The binder covers a patch of target surface formed by helices, a stretch of β-strand and the loops nearby. The target is the reverse transcriptase RNase H-like domain-containing protein of Austropuccinia psidii MF-1, possibly a single domain of it, and the binder is an 87-residue miniprotein. All structures and outcomes here are computed, and none comes from an experiment.

Target sequence: MKLERIQAYEKIRYALTNAPLLLIPDWKLPFRLYIDACGEGLGAALHQVKIVKDKPYEGPICFISRQIKPTEARYGASQMECLCLVWALEKLHYYLDGSVFEVITDCHAVKSLLNMKTPNRHMLRW

Starting binder: NPPGLGLTKKDVKEFLAVAKDLGYKTSLEYVPNEDSDDGNLLDVYTISIPTRKDEDEGLEYFIDIIFVVDKDKVIDVIIEPDVKPLN

The two are predicted to dock like this:
């Protein structure tokens, strides 16, 4: 708890004083959606890989996080990762709706859910 | 690691003070808590960090840091780009 708060505090203070480099989305390129959940919160990062002078450069576009609700505290790890995906898709639909993207996760339950929920997203990757 | 875990309203006010010292625009909105029926309001703080101007397009670009605060706890954090017309 205290260590996580200190780390979160330092991340925000760093962003204020150094302004993180965020990519401007290129709507012709695929997105990468990183998800990560823990017992206290949900997180996601949206990235793209851009080719500049024949070299790939991957960078973030945005970051989101949410504290879990009391009703959600009873979920297991796989359920929490699935919740994280659903939440991230809803929050980031401005970027992802109608776009090609892949979800980066090591949770097998999330990968199975995506195969069931997005059958028409032909270039979706894990 | 999700950003903003464990932050408090006090932490957000410190961030706002730093943002103001750096000349960044800050705002506060009160938003109904859709997960509550008791009329509880969420405090939504935004810090807008200017990153660049595009004079040719008449646009200014920002990074917004948004904190959603329920009572004394930060329950959501969003860090995202924003663009506005130059005025």
């Amino acid at each position: 708890m205290k260590l996580e708060r200190i780390q979160a505090y330092e991340k925000i203070r760093y962003a204020l004083t150094n302004a993180p480099l965020l990519l401007i989305p290129d709507w012709k390129l695929p997105f990468r959606l990183y998800i990560d959940a823990c017992g206290e919160g949900l997180g996601a990062a949206l990235h793209q890989v851009k080719i500049v002078k024949d070299k790939p450069y991957e960078g973030p576009i945005c970051f989101i996080s949410r504290q879990i609700k009391p009703t959600e505290a009873r979920y297991g790890a796989s359920q929490m990762e699935c919740l994280c995906l659903v939440w991230a898709l809803e929050k980031l639909h401005y970027y992802l709706d109608g776009s090609v993207f892949e979800v980066i996760t090591d949770c097998h339950a999330v990968k199975s859910l995506l195969n069931m929920k997005t059958p028409n997203r032909h270039m979706l990757r894990w | 690691n999700p950003p903003g875990l464990g932050l408090t309203k006090k932490d957000v006010k410190e961030f706002l003070a730093v943002a103001k010292d750096l000349g960044y625009k800050t705002s506060l909105e009160y938003v109904p808590n859709e997960d509550s029926d008791d009329g509880n309001l969420l405090d939504v703080y935004t810090i807008s960090i200017p990153t660049r101007k595009d004079e040719d397009e008449g646009l200014e670009y920002f990074i917004d840091i948004i904190f959603v605060v329920d009572k004394d706890k930060v329950i959501d954090v969003i860090i995202e780009p924003d663009v506005k017309p130059l005025n």

Each candidate carries a few binder swaps and is compared with the parent sequence, the best design up to that point.

## Candidate 1: P2L/D11E/P81N

In the P2L/D11E/P81N variant, the binder's predicted hold on the target is weaker. The swaps replace prolines in the opening loop and fourth strand and lengthen an acidic side chain in the first helix. Neither this candidate nor the starting binder docks convincingly, so contacts cannot explain the decline. The parent stays.

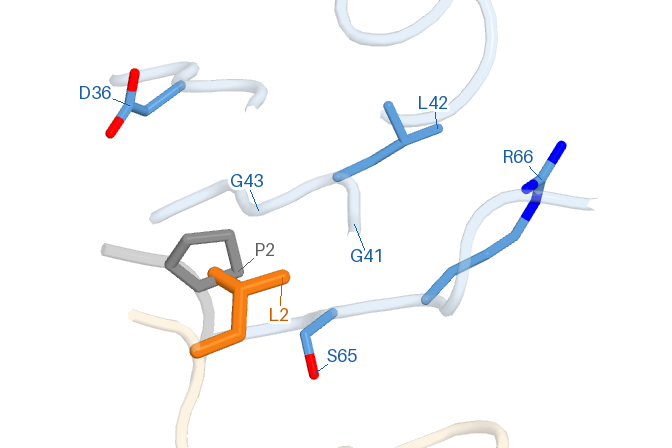
P2L near target Gly41, Leu42 and Arg66, with the old side chain gray, the new one orange and target residues blue. These views use one predicted model apiece and draw its polar contacts as dashes; the text goes by what most predictions agree on, which may be fewer bonds.

## Candidate 2: F15R/Y24W/I79Y

As long as F15R/Y24W/I79Y is included, the binder is predicted to far outbind the parent sequence. A credible complex now appears. Binder Arg15, in the first helix, rests against target Ile12, while the loop residue Trp24 covers target Leu16 and Thr17. On the binder's fourth strand, Tyr79 lies against target Phe63 and forms a backbone-to-backbone hydrogen bond with it.

Broad aromatic rings suit such nonpolar surfaces, though no swap can be credited alone. All three carry forward.

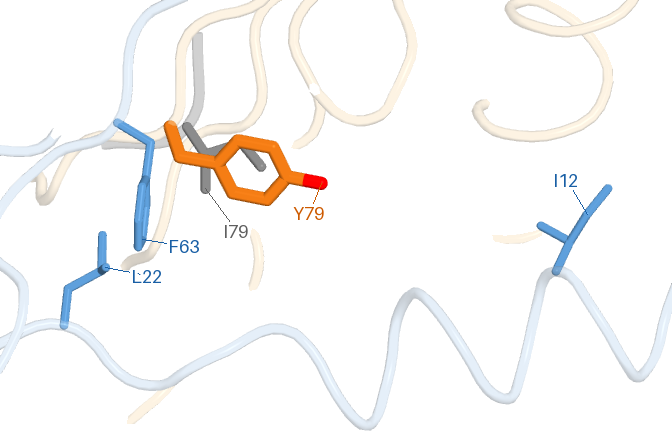
I79Y with target Ile12, Leu22 and Phe63.

## Candidate 3: E14P/I63A/K73E

Here is the computed call for E14P/I63A/K73E: binding is sharply down. No reliable docking remains. In the parent, binder Ile63 on the third strand sits against target Leu21 and Leu22, a reach alanine lacks. Binder Glu14 only grazes target Ile12, but proline there could disrupt the helix. K73E reverses a charge at the margin, near target Gln67. Any of these could contribute, and none is kept.

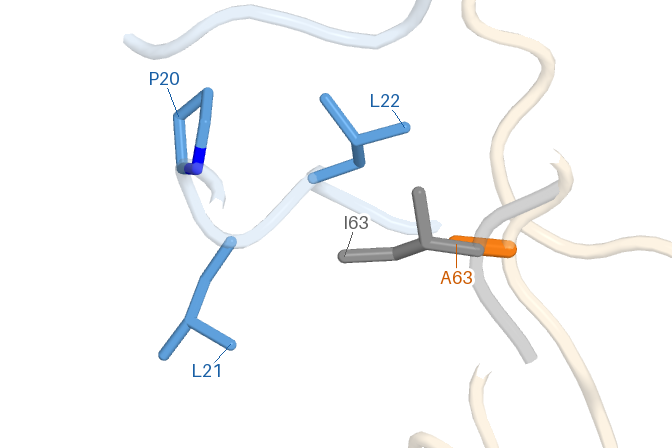
I63A by target Pro20, Leu21 and Leu22, with the variant laid onto the parent's pose.

## Candidate 4: I78M/Y79F

For I78M/Y79F against the target, the prediction is favorable. Binder Ile78 touched target Ile64, and the longer, flexible methionine also reaches target Cys62. Binder Phe79 keeps the packing and backbone bond to target Phe63 without tyrosine's hydroxyl. Elsewhere, binder Asp35 meets target Lys69, and binder Glu80 hydrogen-bonds to target Tyr95. The gain may be spread over these contacts. This becomes the parent sequence.

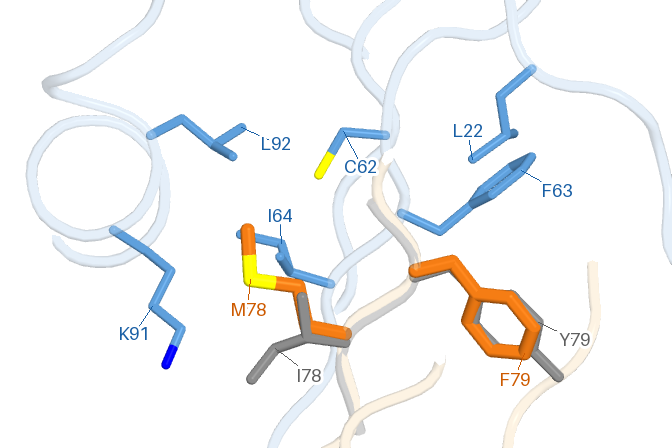
I78M and Y79F beside target Cys62, Phe63 and Ile64.

## Candidate 5: P2L/D76E/P81N

A change is made to the binder: P2L/D76E/P81N. The predicted outcome for binding is an improvement. Binder Leu2 settles on target Gly41 and Leu42, where proline made no lasting contact. Binder Glu76 preserves aspartate's salt bridge to target Lys91 and its packing on target Arg66.

Binder Pro81 lay against target Ile24 and Ile61. Asparagine instead touches target Leu22 and Ile24 and hydrogen-bonds to the backbone of target Leu22 and Leu23, which proline, lacking a donor, cannot do. All three swaps are adopted. Two also appeared in candidate 1, so their value may depend on the surrounding sequence.

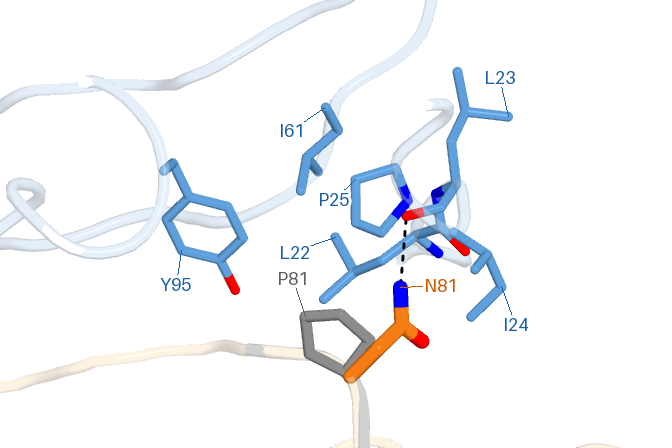
P81N among target Leu22, Leu23, Ile24 and Ile61.

## Candidate 6: N1Q/A19K/I65A

If N1Q/A19K/I65A is engineered into this binder, the target is expected to find it a much looser partner. Binder position 1 stays unengaged. Binder Lys19 presses on target Leu16, which alanine only brushed, while I65A gives up a light touch on that leucine. Binder Asp21 loses its hydrogen bond to target Tyr9, and binder Ile63 leaves target Leu21. A long, charged side chain may fit poorly here, or shrinking Ile65 may loosen the binder's core. The parent stays.

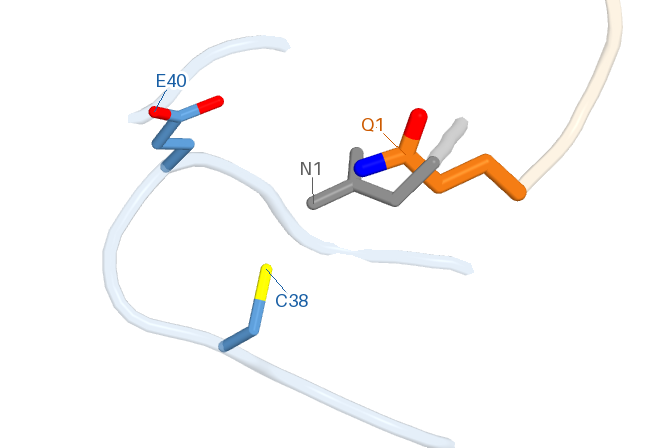
N1Q near target Cys38 and Glu40.

## Candidate 7: N1S/E76L

In the N1S/E76L variant, the modelled hold on the target is far weaker. The binder no longer finds a dependable position. Its first residue had no stable contact to lose, so suspicion falls on Glu76: leucine cannot form the salt bridge to target Lys91 and brings a greasy group beside target Arg66. The candidate is dropped.

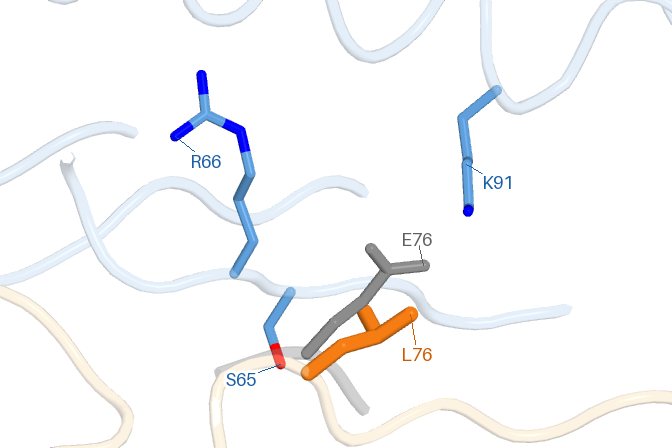
E76L near target Ser65, Arg66 and Lys91, with the variant laid onto the parent's pose.

## Candidate 8: R15K/L22F/F79Y

With R15K/L22F/F79Y included, the binder is predicted to track the parent sequence closely. Binder Lys15 trades arginine's contact with target Ile12 for packing on target Leu16 and hydrogen bonds to the backbone of target Ala15 and Leu16. Binder Phe22 touches target Tyr9 and Ile12, where leucine touched target Arg13. Binder Tyr79 adds packing and hydrogen-bonds to target Arg13 and the backbone of target Pro20.

However, binder Val18 and Asp21 both lose target Tyr9. Gains and losses may cancel, and the parent stays.

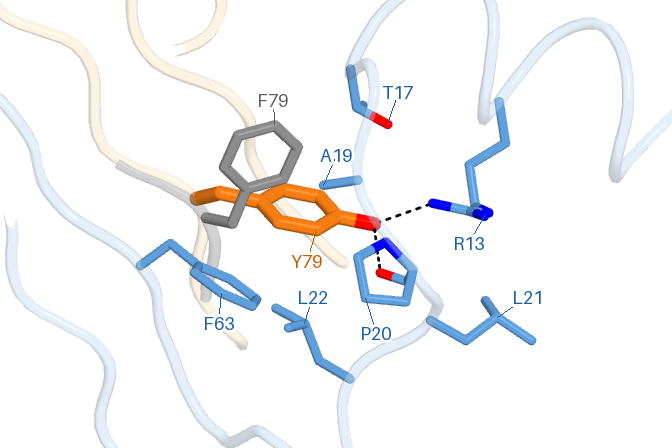
F79Y with target Arg13, Pro20, Leu22 and Phe63.

## Candidate 9: V18L/A19K/L22T

The computed call for V18L/A19K/L22T is that binding is steeply down. Binder Val18 nestled among target Tyr9, Ile12, Arg13 and Leu16, but leucine retains only Tyr9. Binder Thr22 loses target Arg13, Lys19 holds nothing steadily, and Asp21 gives up its bond to target Tyr9. The binder's helix seems to need closely matched side chains to lie against the target's helix. These swaps are discarded.

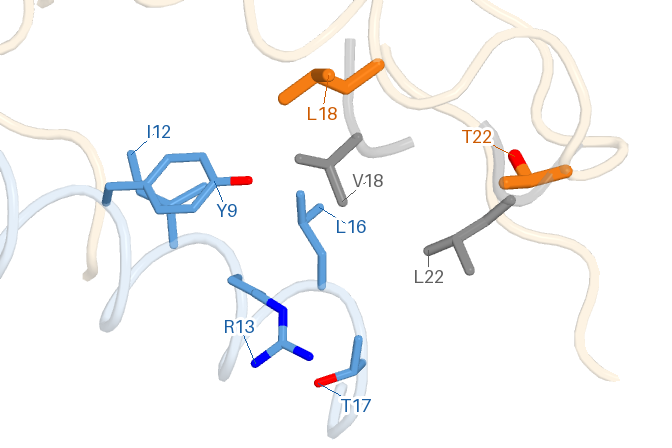
V18L and L22T facing target Tyr9, Ile12, Arg13 and Leu16.

## Candidate 10: D35Q/I49F/T51I

For D35Q/I49F/T51I against the target, the prediction is strongly unfavorable. In a binder loop, Gln35 reduces aspartate's salt bridge with target Lys69 to a hydrogen bond and packing. On the binder's second strand, Phe49 leans on target Ala19, which isoleucine only skimmed, and Ile51 loses threonine's contact with target Leu21. Binder Asn81 also lets go of target Leu22. Lost charge pairing and added bulk are both plausible causes. The parent stays.

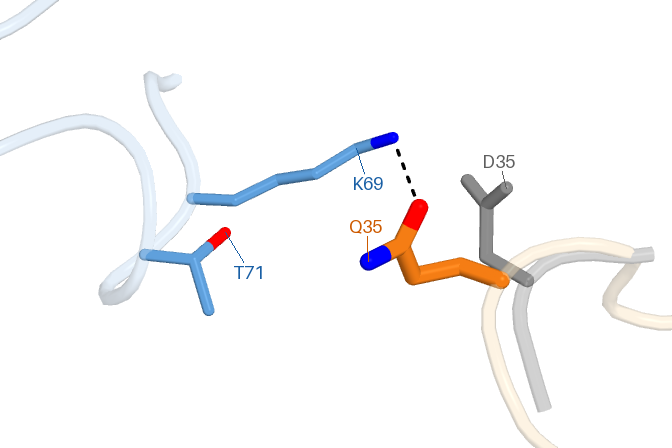
D35Q beside target Lys69 and Thr71.

## Candidate 11: L2Q/A19V/E80W

The binder receives L2Q/A19V/E80W, and the predicted outcome is a large decline in binding. Its placement becomes uncertain. Polar glutamine replaces the binder leucine that lay on target Gly41 and Leu42, valine adds bulk near target Leu16, and tryptophan replaces the binder glutamate that hydrogen-bonded to target Tyr95. The effects cannot be separated, and nothing carries forward.

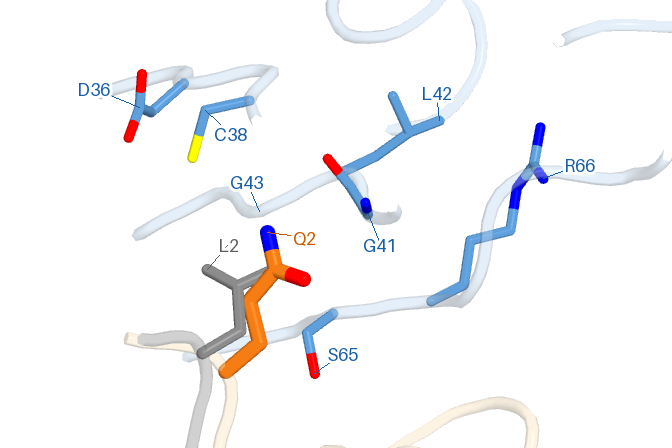
L2Q near target Gly41, Leu42 and Gly43.

## Candidate 12: L5Q/I49M/F79Y

If L5Q/I49M/F79Y is engineered in, the target is expected to find the binder an essentially unchanged partner. Binder Leu5 lay along target Ser65, Arg66 and Gln67, whereas glutamine makes only glancing contacts. Binder Met49 stays as peripheral as isoleucine was. Binder Tyr79 extends to target Ala19, Pro20 and Leu22, again bonding to the Pro20 backbone. That may offset the thinner loop contact and binder Asn81's lost bond to target Leu22. The parent stays.

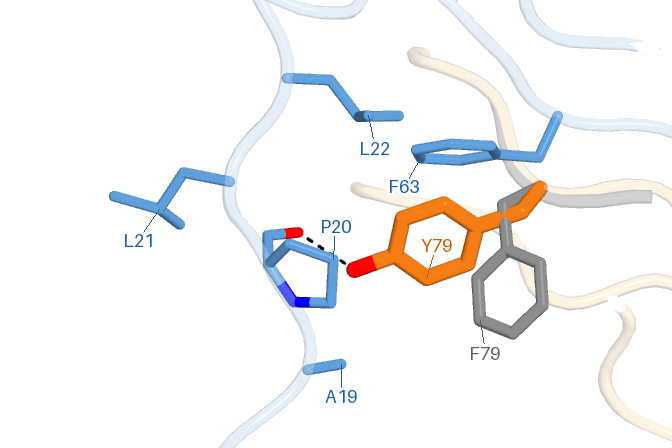
F79Y with target Ala19, Pro20, Leu22 and Phe63.

## Candidate 13: E14D/M78I/F79Y

In the E14D/M78I/F79Y variant, the binder's predicted hold on the target is stronger. Binder Asp14 grazes target Ile12 as glutamate did, and Ile78 takes over methionine's contact with target Ile64. Binder Tyr79 keeps target Phe63, adds target Ala19, Pro20 and Leu22, and bonds to the Pro20 backbone. Hydrogen bonds from binder Glu80 to target Tyr95 and from binder Asn81 to target Leu22 disappear.

Tyrosine's wider reach may help, and β-branched isoleucine suits a strand. Yet F79Y brought no net gain in candidates 8 and 12, so the credit goes to the combination, which becomes the parent sequence.

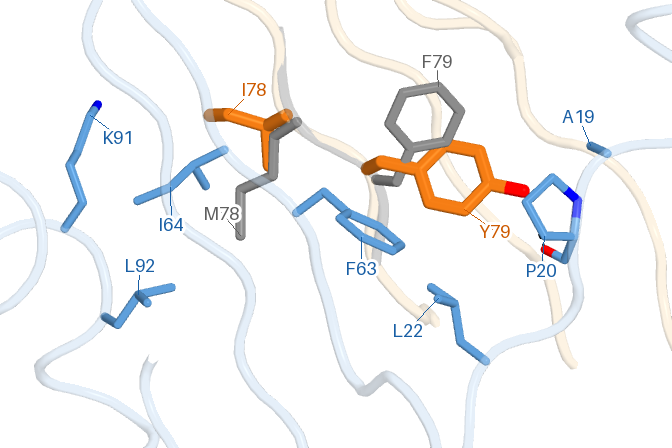
M78I and F79Y against target Pro20, Phe63 and Ile64.

## Candidate 14: Y61Q/I75L

As long as Y61Q/I75L is included, the binder is expected to underperform the parent sequence. Binder Gln61 still touches target Ile24, and binder Leu75 keeps the backbone hydrogen bond with target Gln67. The contacts leave the decline unexplained, although both new residues generally favor strands less than those they replace. Neither is kept.

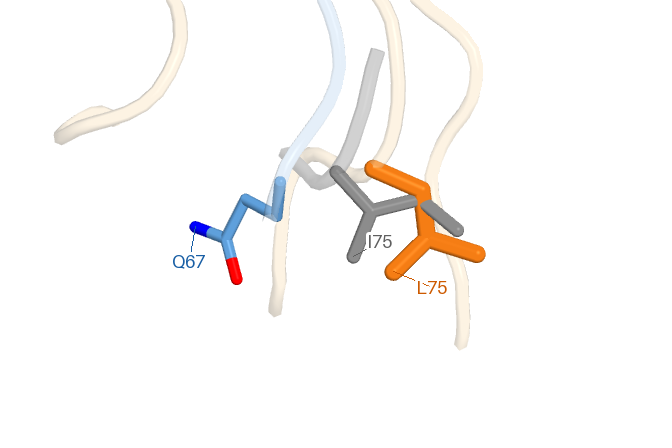
I75L next to target Gln67.

## Candidate 15: E76K/I78L

Here is the modelled call for E76K/I78L: binding is far down. Binder Lys76 puts a positive charge beside target Lys91, where glutamate formed a salt bridge. Binder Leu78 only skims target Phe63 and Ile64, losing isoleucine's firmer seat on Ile64. The binder shifts, and its Leu22 leaves target Thr17. Repulsion is a likely contributor, in line with the loss of the acid in candidate 7. The parent stays.

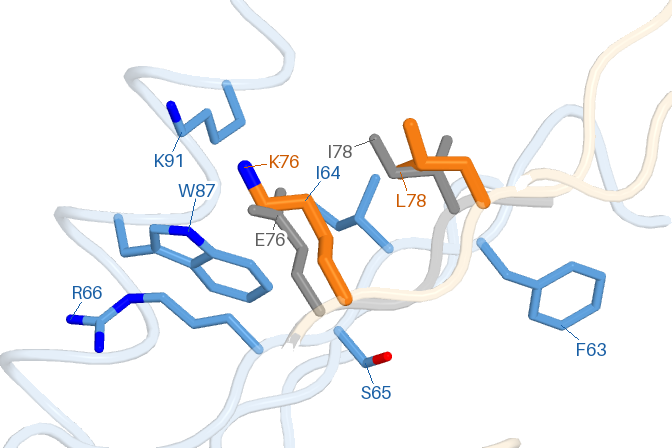
E76K and I78L near target Ile64, Arg66 and Lys91.

## Candidate 16: L5F/I47K

For L5F/I47K against the target, the forecast is very unfavorable. Binder Leu5 rested on target Ser65 and Arg66, while phenylalanine lies on target Gly43, Phe63 and Ser65. Binder Lys47 brushes target Leu16 as isoleucine did, but brings a charge to that nonpolar spot. The binder moves, its Trp24 losing target Thr17 and its Tyr79 losing target Leu22 and the Pro20 bond. Either swap could drive the displacement, and both are dropped.

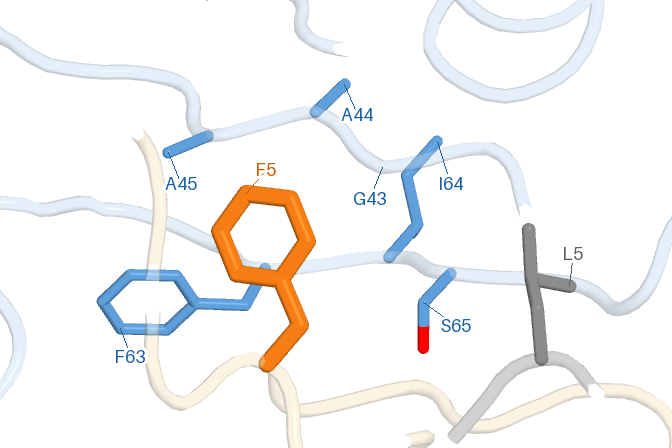
L5F by target Gly43, Phe63 and Ser65, with the old binder laid onto the new pose.

## Candidate 17: R15F/W24Q/E76W

The change R15F/W24Q/E76W is made to the binder, and predicted binding declines heavily. No trustworthy complex forms. The swaps remove the binder's arginine from target Ile12, its tryptophan from target Leu16 and Thr17, and its acidic partner for target Lys91. Two positions altered when docking first appeared are changed again, but the blame cannot be divided. The parent stays.

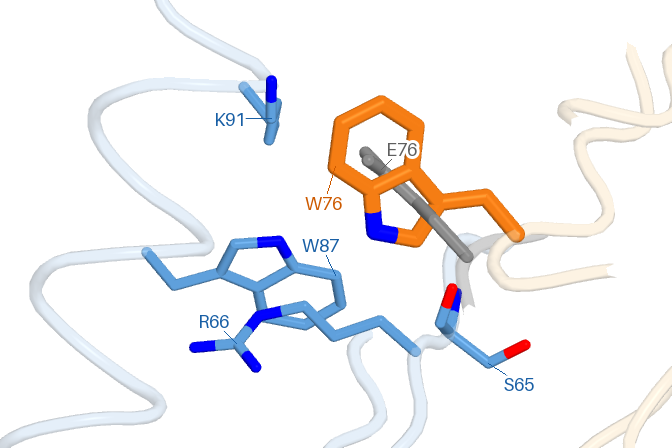
E76W near target Arg66, Trp87 and Lys91.

## Candidate 18: D35I/V74M/E80P

If D35I/V74M/E80P is built into this binder, the target is predicted to find it a far looser partner. The docking again becomes unreliable. Binder Ile35 cannot pair with target Lys69 as aspartate did. Binder Val74 and Glu80 had only faint contacts, near target Gln67 and Tyr95 respectively, but proline at 80 removes a backbone donor and could distort the strand that pairs with the target. None is adopted.

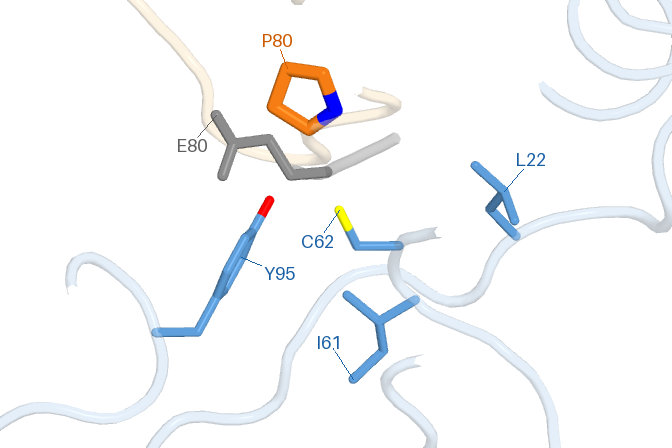
E80P near target Leu22, Ile61, Cys62 and Tyr95.

## What the predictions favor

The best design is candidate 13, which differs from the start by P2L/E14D/F15R/Y24W/D76E/I79Y/P81N. It has a confidently modelled interface and is predicted to bind far better than the starting binder.

Final binder: NLPGLGLTKKDVKDRLAVAKDLGWKTSLEYVPNEDSDDGNLLDVYTISIPTRKDEDEGLEYFIDIIFVVDKDKVIEVIYENDVKPLN

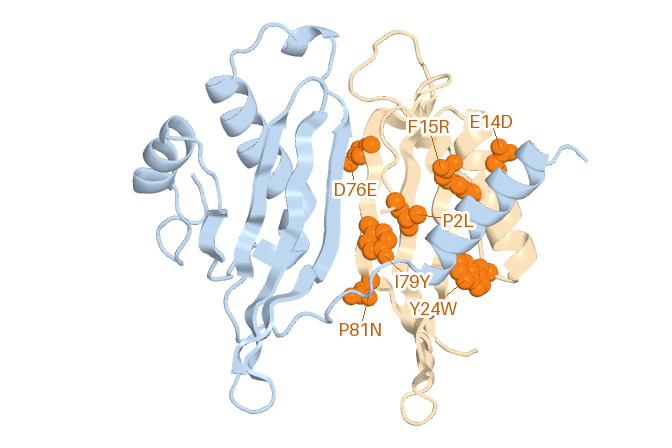
The whole final complex, with the target pale blue, the binder pale orange and side chains that differ from the start as orange spheres.

The predictions favor a binder strand that pairs with the target's strand, with the backbones of binder Ile75, Val77 and Tyr79 bonding to target Gln67, Ser65 and Phe63. Binder position 79 suits an aromatic ring, with tyrosine also reaching the target's Pro20 loop, and position 78 suits isoleucine or methionine against target Ile64. Acids at binder positions 76 and 35 complement target Lys91 and Lys69. Every candidate that removed either acid fared much worse, though always alongside other swaps.

Against the target's helix from Tyr9 to Thr17, the models favor compact, nonpolar Val18 and Leu22 on the binder, flanked by Arg15, a large ring at 24, and Asp21 bonding to target Tyr9. Binder Tyr61, Ile63 and Asn81 cover the target loop from Leu21 to Ile24, with asparagine bonding to its backbone, while binder Leu5 rests on target Ser65 and Arg66.

The predictions argue against a positive charge facing target Lys91 and, more tentatively, against enlarging binder Ala19, shrinking binder Ile63 or Ile65, or placing proline at binder positions 14 or 80. New contacts are no guarantee of better predicted binding when they come at the expense of those already in place.